Biochemist: The site on this BLUF domain-containing protein from Sphingobacteriaceae mixes greasy strand and helix side chains with backbone groups and scattered charges. How does a 75-residue minibinder cover the hydrocarbon without stranding the polar groups?

The target is: MYFLIYTSYAKSTNEQMLSVLLVQAREKNKACGITGMLLYVRGTFIQLIEGEQAQVKSLYKVIQRDERHLAPVVLMEGEIAERFFSNWSMGYKSISAEQLASEESYKCLNSPSEENKHEIIQLFRILLNEHANYLPVENSFR

The starting binder is: SIEELYFDIKVEINKLLLKLGAPKGTNFRIVFKLIELEEQFEGKTEEEVKEILKDFIKEALEMIKKGKEEEAAKQ

Modelled complex:
């Protein structure tokens, strides 16, 4: 199993457009055997995707060519023994920078490495599960 | 506006990371430091925010340089 974390920006985002993007991502992810989540922090998208390595890397190439993803940059990637988000075609969490920084494990982001990759992924799981964010499609949709 | 300025700088920082070939760990740290930087905008004028962002760009370039040096030292 493989994971990839990347960041990108969108020129404009509103609740309706984000809802449409999430529905489309969930459908594509189900078709490709990809699971993960989208973290949104005041205009910054941070997305984690996981699945078979070839599928994950192929999806990222599509993202790189998509004009809706301004300047995508890979933050972390690697092998994992099993999925962390197996019940989520694309989870979604919107938080403030203060809420993100208040997490006990937040400091793991200061020294990202192979040794702490699971702690970093677990932080994303914790953020997803602590507070449900409402969207027309719902936060827990598979 | 401050919001437009911050967005433009976030995009430009990502372009710099790609252009200069920053290590992924360095990319990760810079992106999250830029997210944290927004807290410093409270009560600031647009001119003050521009100065904060200019200083951050200088810090980011230094982080990229150090990250590349650390990566090379592992050879």
């Amino acid at each position: 199993m493989y994971f990839l974390i990347y960041t990108s920006y969108a020129k404009s985002t509103n609740e309706q457009m984000l809802s449409v993007l999430l529905v489309q991502a969930r459908e594509k992810n189900k078709a490709c055997g990809i699971t993960g989540m989208l973290l949104y922090v005041r205009g910054t998208f941070i997305q984690l995707i996981e699945g078979e390595q070839a599928q994950v890397k192929s999806l990222y190439k599509v993202i790189q060519r998509d004009e809706r993803h301004l300047a995508p940059v890979v933050l972390m990637e690697g092998e994992i023994a099993e999925r962390f988000f197996s019940n989520w075609s694309m989870g979604y969490k919107s938080i403030s920078a203060e809420q993100l920084a208040s997490e006990e494990s937040y400091k793991c982001l200061n020294s990202p490495s192979e040794e702490n990759k699971h702690e970093i992924i677990q932080l994303f799981r914790i953020l997803l599960n602590e507070h449900a964010n409402y969207l027309p499609v719902e936060n827990s949709f598979r | 506006s401050i919001e437009e300025l911050y967005f433009d700088i976030k995009v430009e920082i990502n372009k710099l990371l790609l252009k200069l070939g920053a290590p992924k760990g360095t990319n990760f740290r810079i992106v999250f430091k830029l997210i944290e930087l927004e807290e410093q905008f409270e009560g600031k004028t647009e001119e003050e925010v521009k100065e904060i962002l200019k200083d951050f760009i200088k810090e980011a370039l230094e982080m990229i340089k150090k990250g590349k040096e650390e990566e090379a030292a592992k050879q």

Structural biologist: It lays two helices across the site. Every structure and outcome here comes from a prediction model's assessment of the interface, not from measurement.

Biochemist: Take the first swap on the binder, L17->R.

Structural biologist: Computed binding goes down sharply. In helix 1, L17 only grazes target V73. Arginine leans on it, but binder N27 loses its hydrogen bond to the target's V74 backbone. A charge probably fits poorly beside that nonpolar strand.

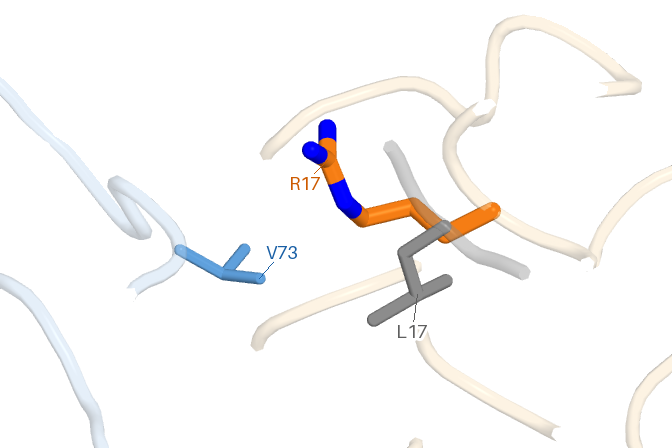
L17->R beside target V73, with the old side chain gray, the new one orange and target residues blue. Dashes in these pictures mark polar contacts in a single prediction; the description keeps to bonds found in a majority of the models.

Biochemist: What about L17->H + L18->I + F28->L + E38->Q?

Structural biologist: It scores far below the parent sequence. H17 and I18 touch target V73, and Q38 meets R42. In helix 2, leucine keeps F28's target partners L75, L109, P112 and I120 but loses M76. No single swap can be blamed.

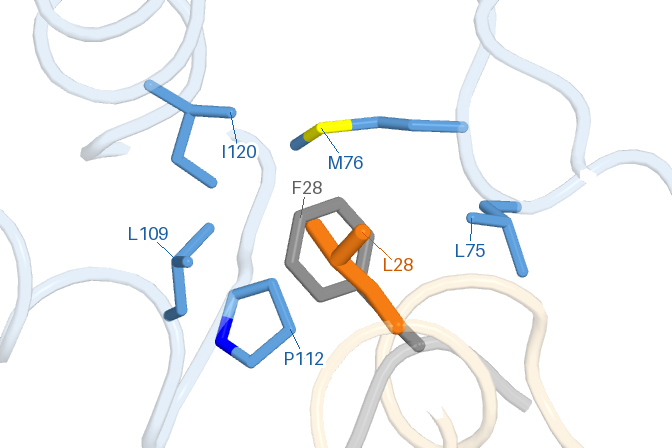
F28->L with target L75, M76, L109, P112 and I120.

Biochemist: And F28->M alone?

Structural biologist: It is favored by the calculation and becomes the parent sequence. Methionine also gives up target M76 while keeping the other four partners. Its flexible chain may fit this hydrophobic pocket better than a rigid ring, though the contacts alone don't show why.

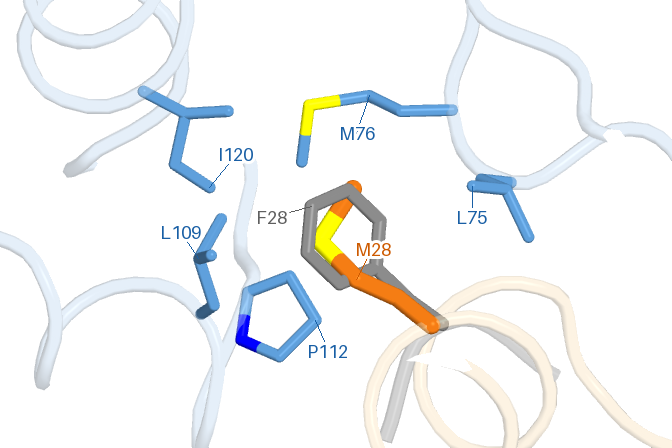
F28->M with target L75, M76, L109, P112 and I120.

Biochemist: Next is N14->V + K24->V + R29->T + F32->Y.

Structural biologist: That is predicted to be severely damaging. The model cannot place the binder reliably, so I only know the old contacts: N14 bonds to the target's A71 backbone, K24 pairs with E77, R29 touches N110, and F32 sits against I46, L100 and L109.

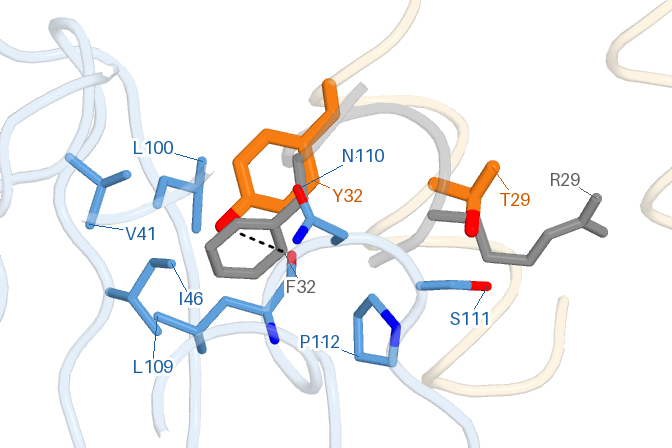
F32->Y and R29->T near target I46, L100, L109 and N110.

Biochemist: How does F7->L + F32->N + E38->M + E39->Q fare?

Structural biologist: It is far inferior by the score, again with no dependable binding geometry. It removes the F7 ring from target Y9, A10, K11 and L70, puts an amide in F32's oily niche, and gives up E38's salt bridge to target R42. Any of these could contribute.

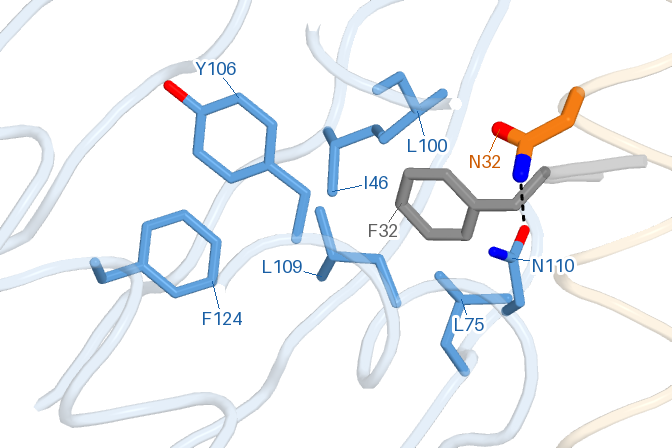
F32->N near target I46, L100 and L109.

Biochemist: Then F7->M + V11->W + K24->F + R29->M?

Structural biologist: Computed binding goes down. M7 retains only target Y9, while W11 leaves Y9 and lies against L70 and A71. F24 cannot form the salt bridge to E77, and M29 touches N110 and P112. Weaker coverage of the target's Y9 loop is one possible cause.

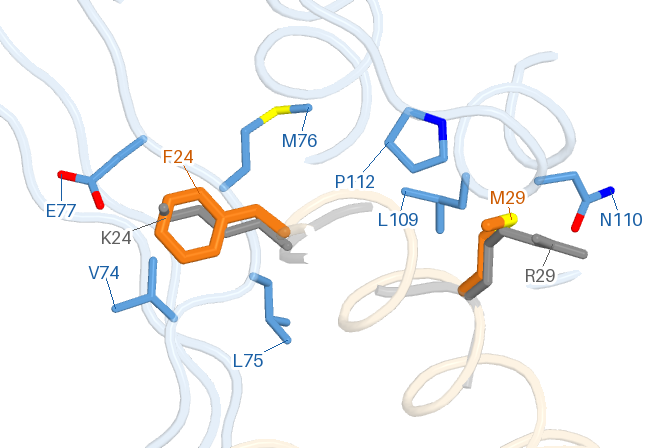
K24->F and R29->M near target V74, E77, N110 and P112.

Biochemist: What does K10->Q do?

Structural biologist: It is predicted to be tolerated, with no gain, so the parent sequence stays. Both side chains rest on target Y9, and a hydrogen bond to the R42 backbone is traded for one to T44. The charge seems dispensable.

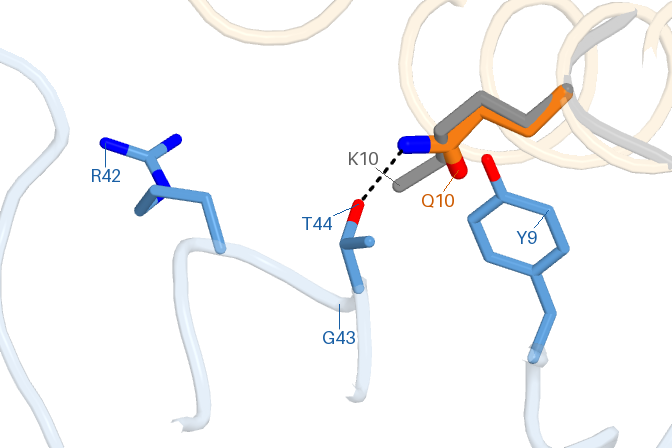
K10->Q with target Y9, R42 and T44.

Biochemist: And R29->D?

Structural biologist: The calculation disfavors it. Arginine lies against target N110, whereas aspartate hardly reaches L109 or N110. Lost reach or the reversed charge could be responsible.

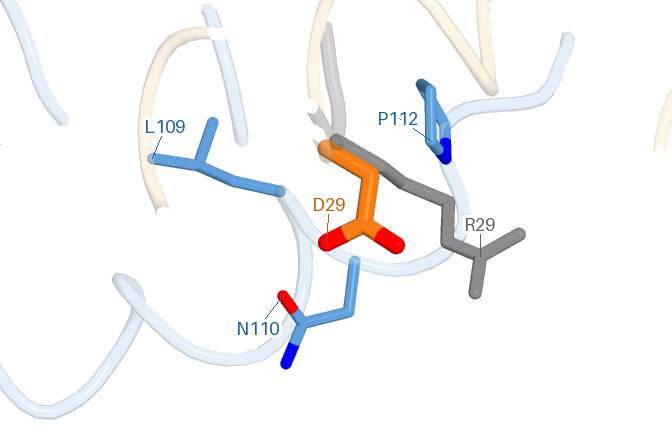
R29->D near target L109 and N110.

Biochemist: Consider N14->F + K15->I + R29->N + E39->A.

Structural biologist: This variant scores below the parent sequence. F14 reaches target T7 but loses the hydrogen bond to A71. I15 touches A71, N29 bonds to the N110 backbone, and A39 meets R42. Binder F7 also leaves target L70, and the new contacts evidently don't compensate.

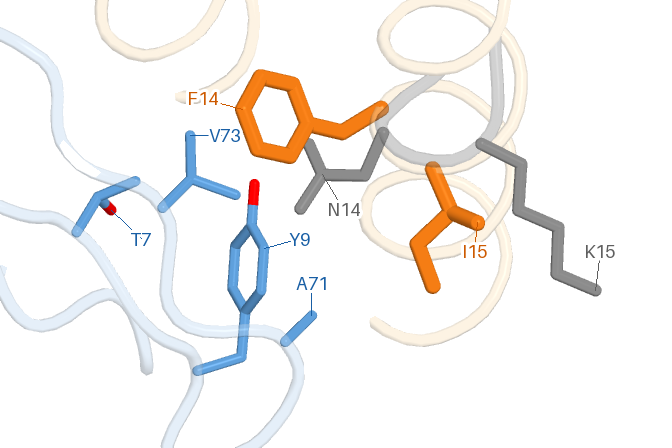
N14->F and K15->I near target T7, Y9, A71 and V73, with the old binder laid onto the new pose.

Biochemist: What about K24->V by itself?

Structural biologist: Computed binding is essentially unchanged, and the swap isn't kept. Valine loses the salt bridge to target E77 but lies against V74 and L75. Nonpolar contact apparently substitutes for the ion pair.

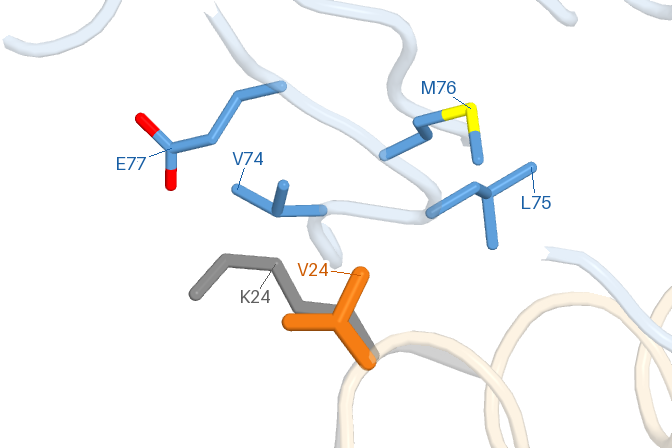
K24->V with target V74, L75 and E77.

Biochemist: And E36->W?

Structural biologist: It scores level with the parent sequence and isn't kept either. Glutamate's hydrogen bond to target Y106 gives way to a ring spread over L100, S102, E103 and Y106. Binder F32 meanwhile loses L100, so gains and losses may cancel.

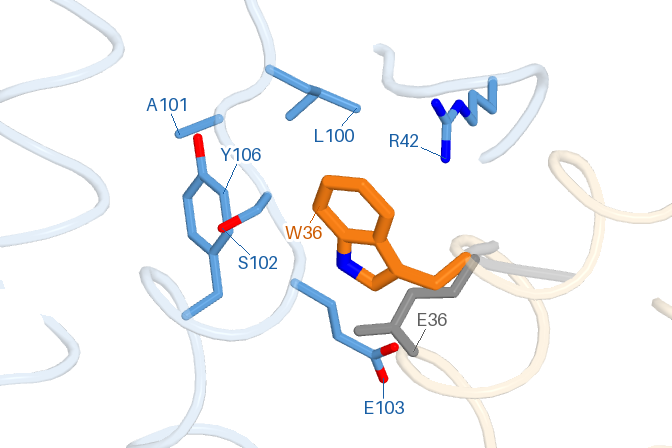
E36->W with target L100, S102, E103 and Y106.

Biochemist: Now Y6->F + R29->E + V31->I + F32->Y.

Structural biologist: It is strongly disfavored by the calculation. Position 6 has no lasting contact either way, and E29 still touches target N110. I31 keeps T7 but loses L75, and Y32 exchanges I46 for Y106. Looser central packing could matter, as could another acid at position 29.

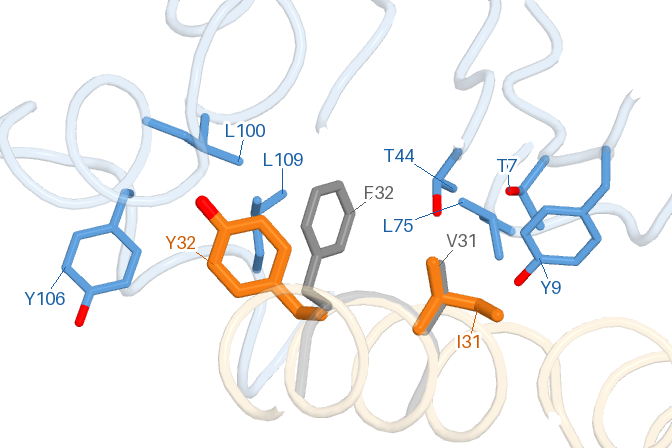
F32->Y and V31->I near target T7, L75, L100, Y106 and L109.

Biochemist: How about K10->Q + K24->V + G25->S + E38->S?

Structural biologist: This variant is superior by the score and becomes the parent sequence. Q10 bonds to target T44, V24 covers V74 and L75, and S25 only brushes P112. S38 replaces the salt bridge to R42 with a hydrogen bond, and binder E39 gains one to the E98 backbone. The first two swaps are neutral alone, so the serines or the combination may be responsible.

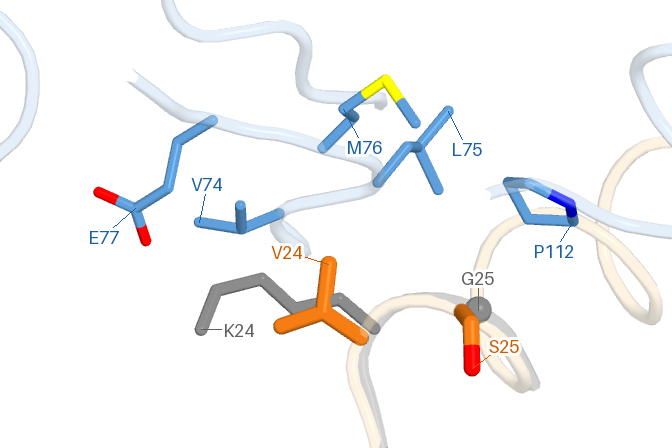
K24->V and G25->S near target V74, L75 and P112.

Biochemist: Next, N14->G + N27->R + M28->I + E39->I.

Structural biologist: Computed binding falls steeply. Glycine loses target Y9 and the bond to A71. R27 keeps the V74 backbone bond but leaves V73, I28 loses L109 and P112, and I39 touches A97 and E98. Both helices give up contacts, which plausibly adds up.

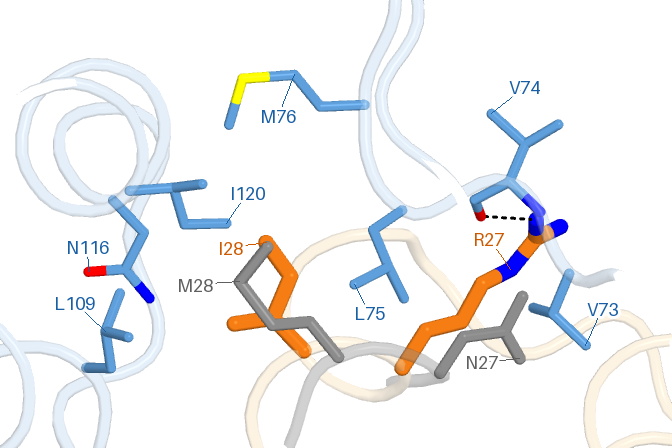
M28->I and N27->R near target V73, V74, L75, L109 and I120.

Biochemist: And Q10->K + G21->K + V24->K + S25->N?

Structural biologist: The calculation is indifferent, so the parent sequence stands. K10 bonds to the target backbone at R42 and G43, K24 regains E77, and N25 touches P112. K21, in a binder loop, makes no stable contact. Positions 10 and 24 again look permissive.

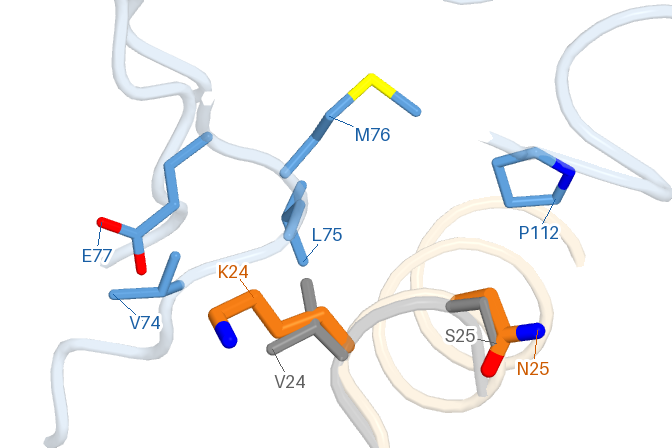
V24->K and S25->N near target V74, E77 and P112.

Biochemist: What does N14->W do?

Structural biologist: It is predicted to be damaging. Tryptophan keeps asparagine's partners, including the bond to the target's A71 backbone, and adds T7, S8 and T44. Yet binder F7 loses target L70. I infer that the bulk disturbs how helix 1 sits, despite the extra contact.

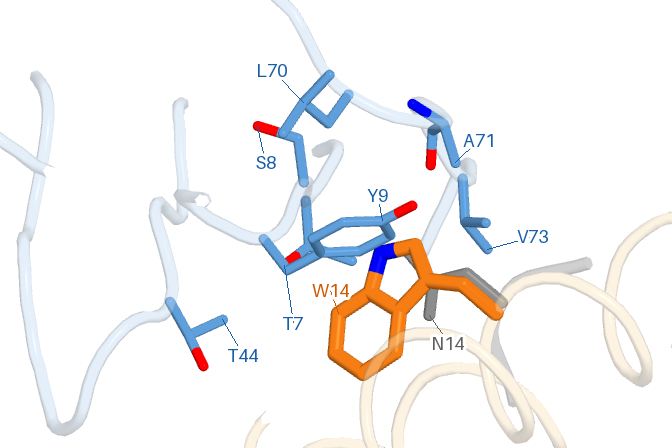
N14->W with target T7, S8, Y9, T44, A71 and V73.

Biochemist: And E39->I alone?

Structural biologist: It scores about the same and isn't adopted. Isoleucine loses the bond to the target's E98 backbone but rests against A97 and E98. That bond appears optional, and this swap alone is unlikely to explain the earlier steep fall.

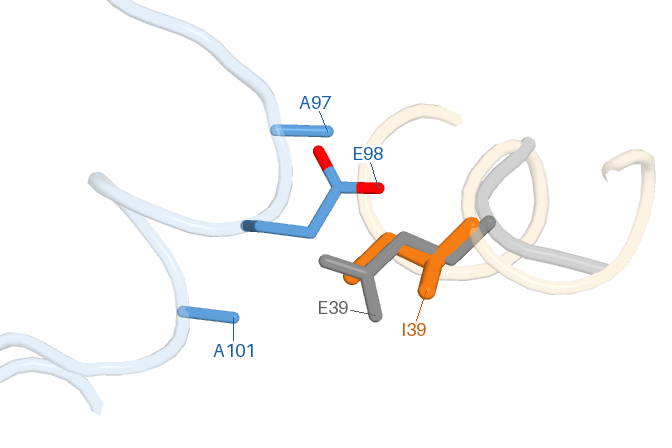
E39->I near target A97 and E98.

Biochemist: What about V24->A + V31->L + F32->Y + E39->K?

Structural biologist: It is predicted to be tolerated, without improving on the parent sequence. A24 keeps target V74 and L75, while K39 makes only glancing contacts. Y32 leaves I46 and L100 for Y106 and N110, keeping L109, and L31 picks up I46. Leucine may fill the space the ring vacates, so tyrosine isn't always harmful here.

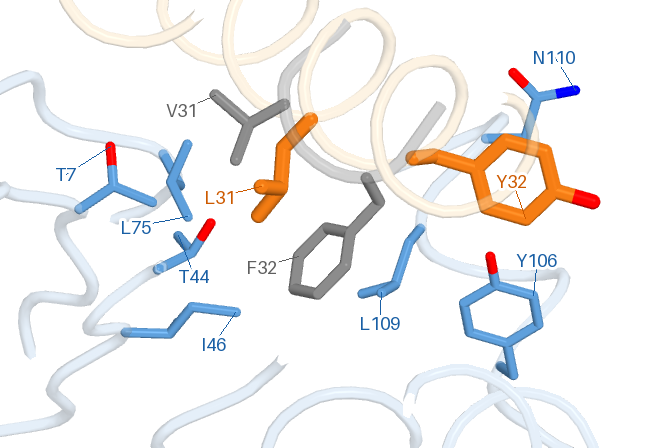
F32->Y and V31->L near target T7, I46, L75, Y106, L109 and N110.

Biochemist: Which design comes out best overall?

Structural biologist: The one carrying K10->Q + K24->V + G25->S + F28->M + E38->S. It scores far above the start, with a confidently predicted interface.

Its sequence is: SIEELYFDIQVEINKLLLKLGAPVSTNMRIVFKLIELSEQFEGKTEEEVKEILKDFIKEALEMIKKGKEEEAAKQ

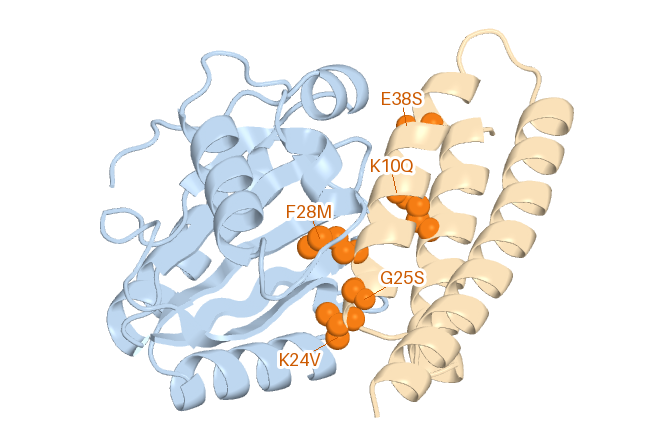
The whole final complex, with the target pale blue, the binder pale orange and side chains that differ from the start as orange spheres.

Biochemist: So what does this target want from a binder?

Structural biologist: The predictions favor a hydrophobic face on helix 2: flexible M28 against target L75, L109, P112 and I120, with V31, F32 and I35 covering T7, I46, L100 and V41. On helix 1, they favor keeping F7 and V11 against target Y9. Two compact amides, binder N14 and N27, hydrogen-bond to the target backbone at A71 and V74.

Binder positions 10, 24, 36 and 39 accept varied chemistry, and the salt bridges from positions 24 and 38 look dispensable. The calculation argues against arginine at 17, tryptophan at 14 and aspartate at 29. Every variant replacing N14 or R29 scores lower, though mostly alongside other swaps, so both are best kept.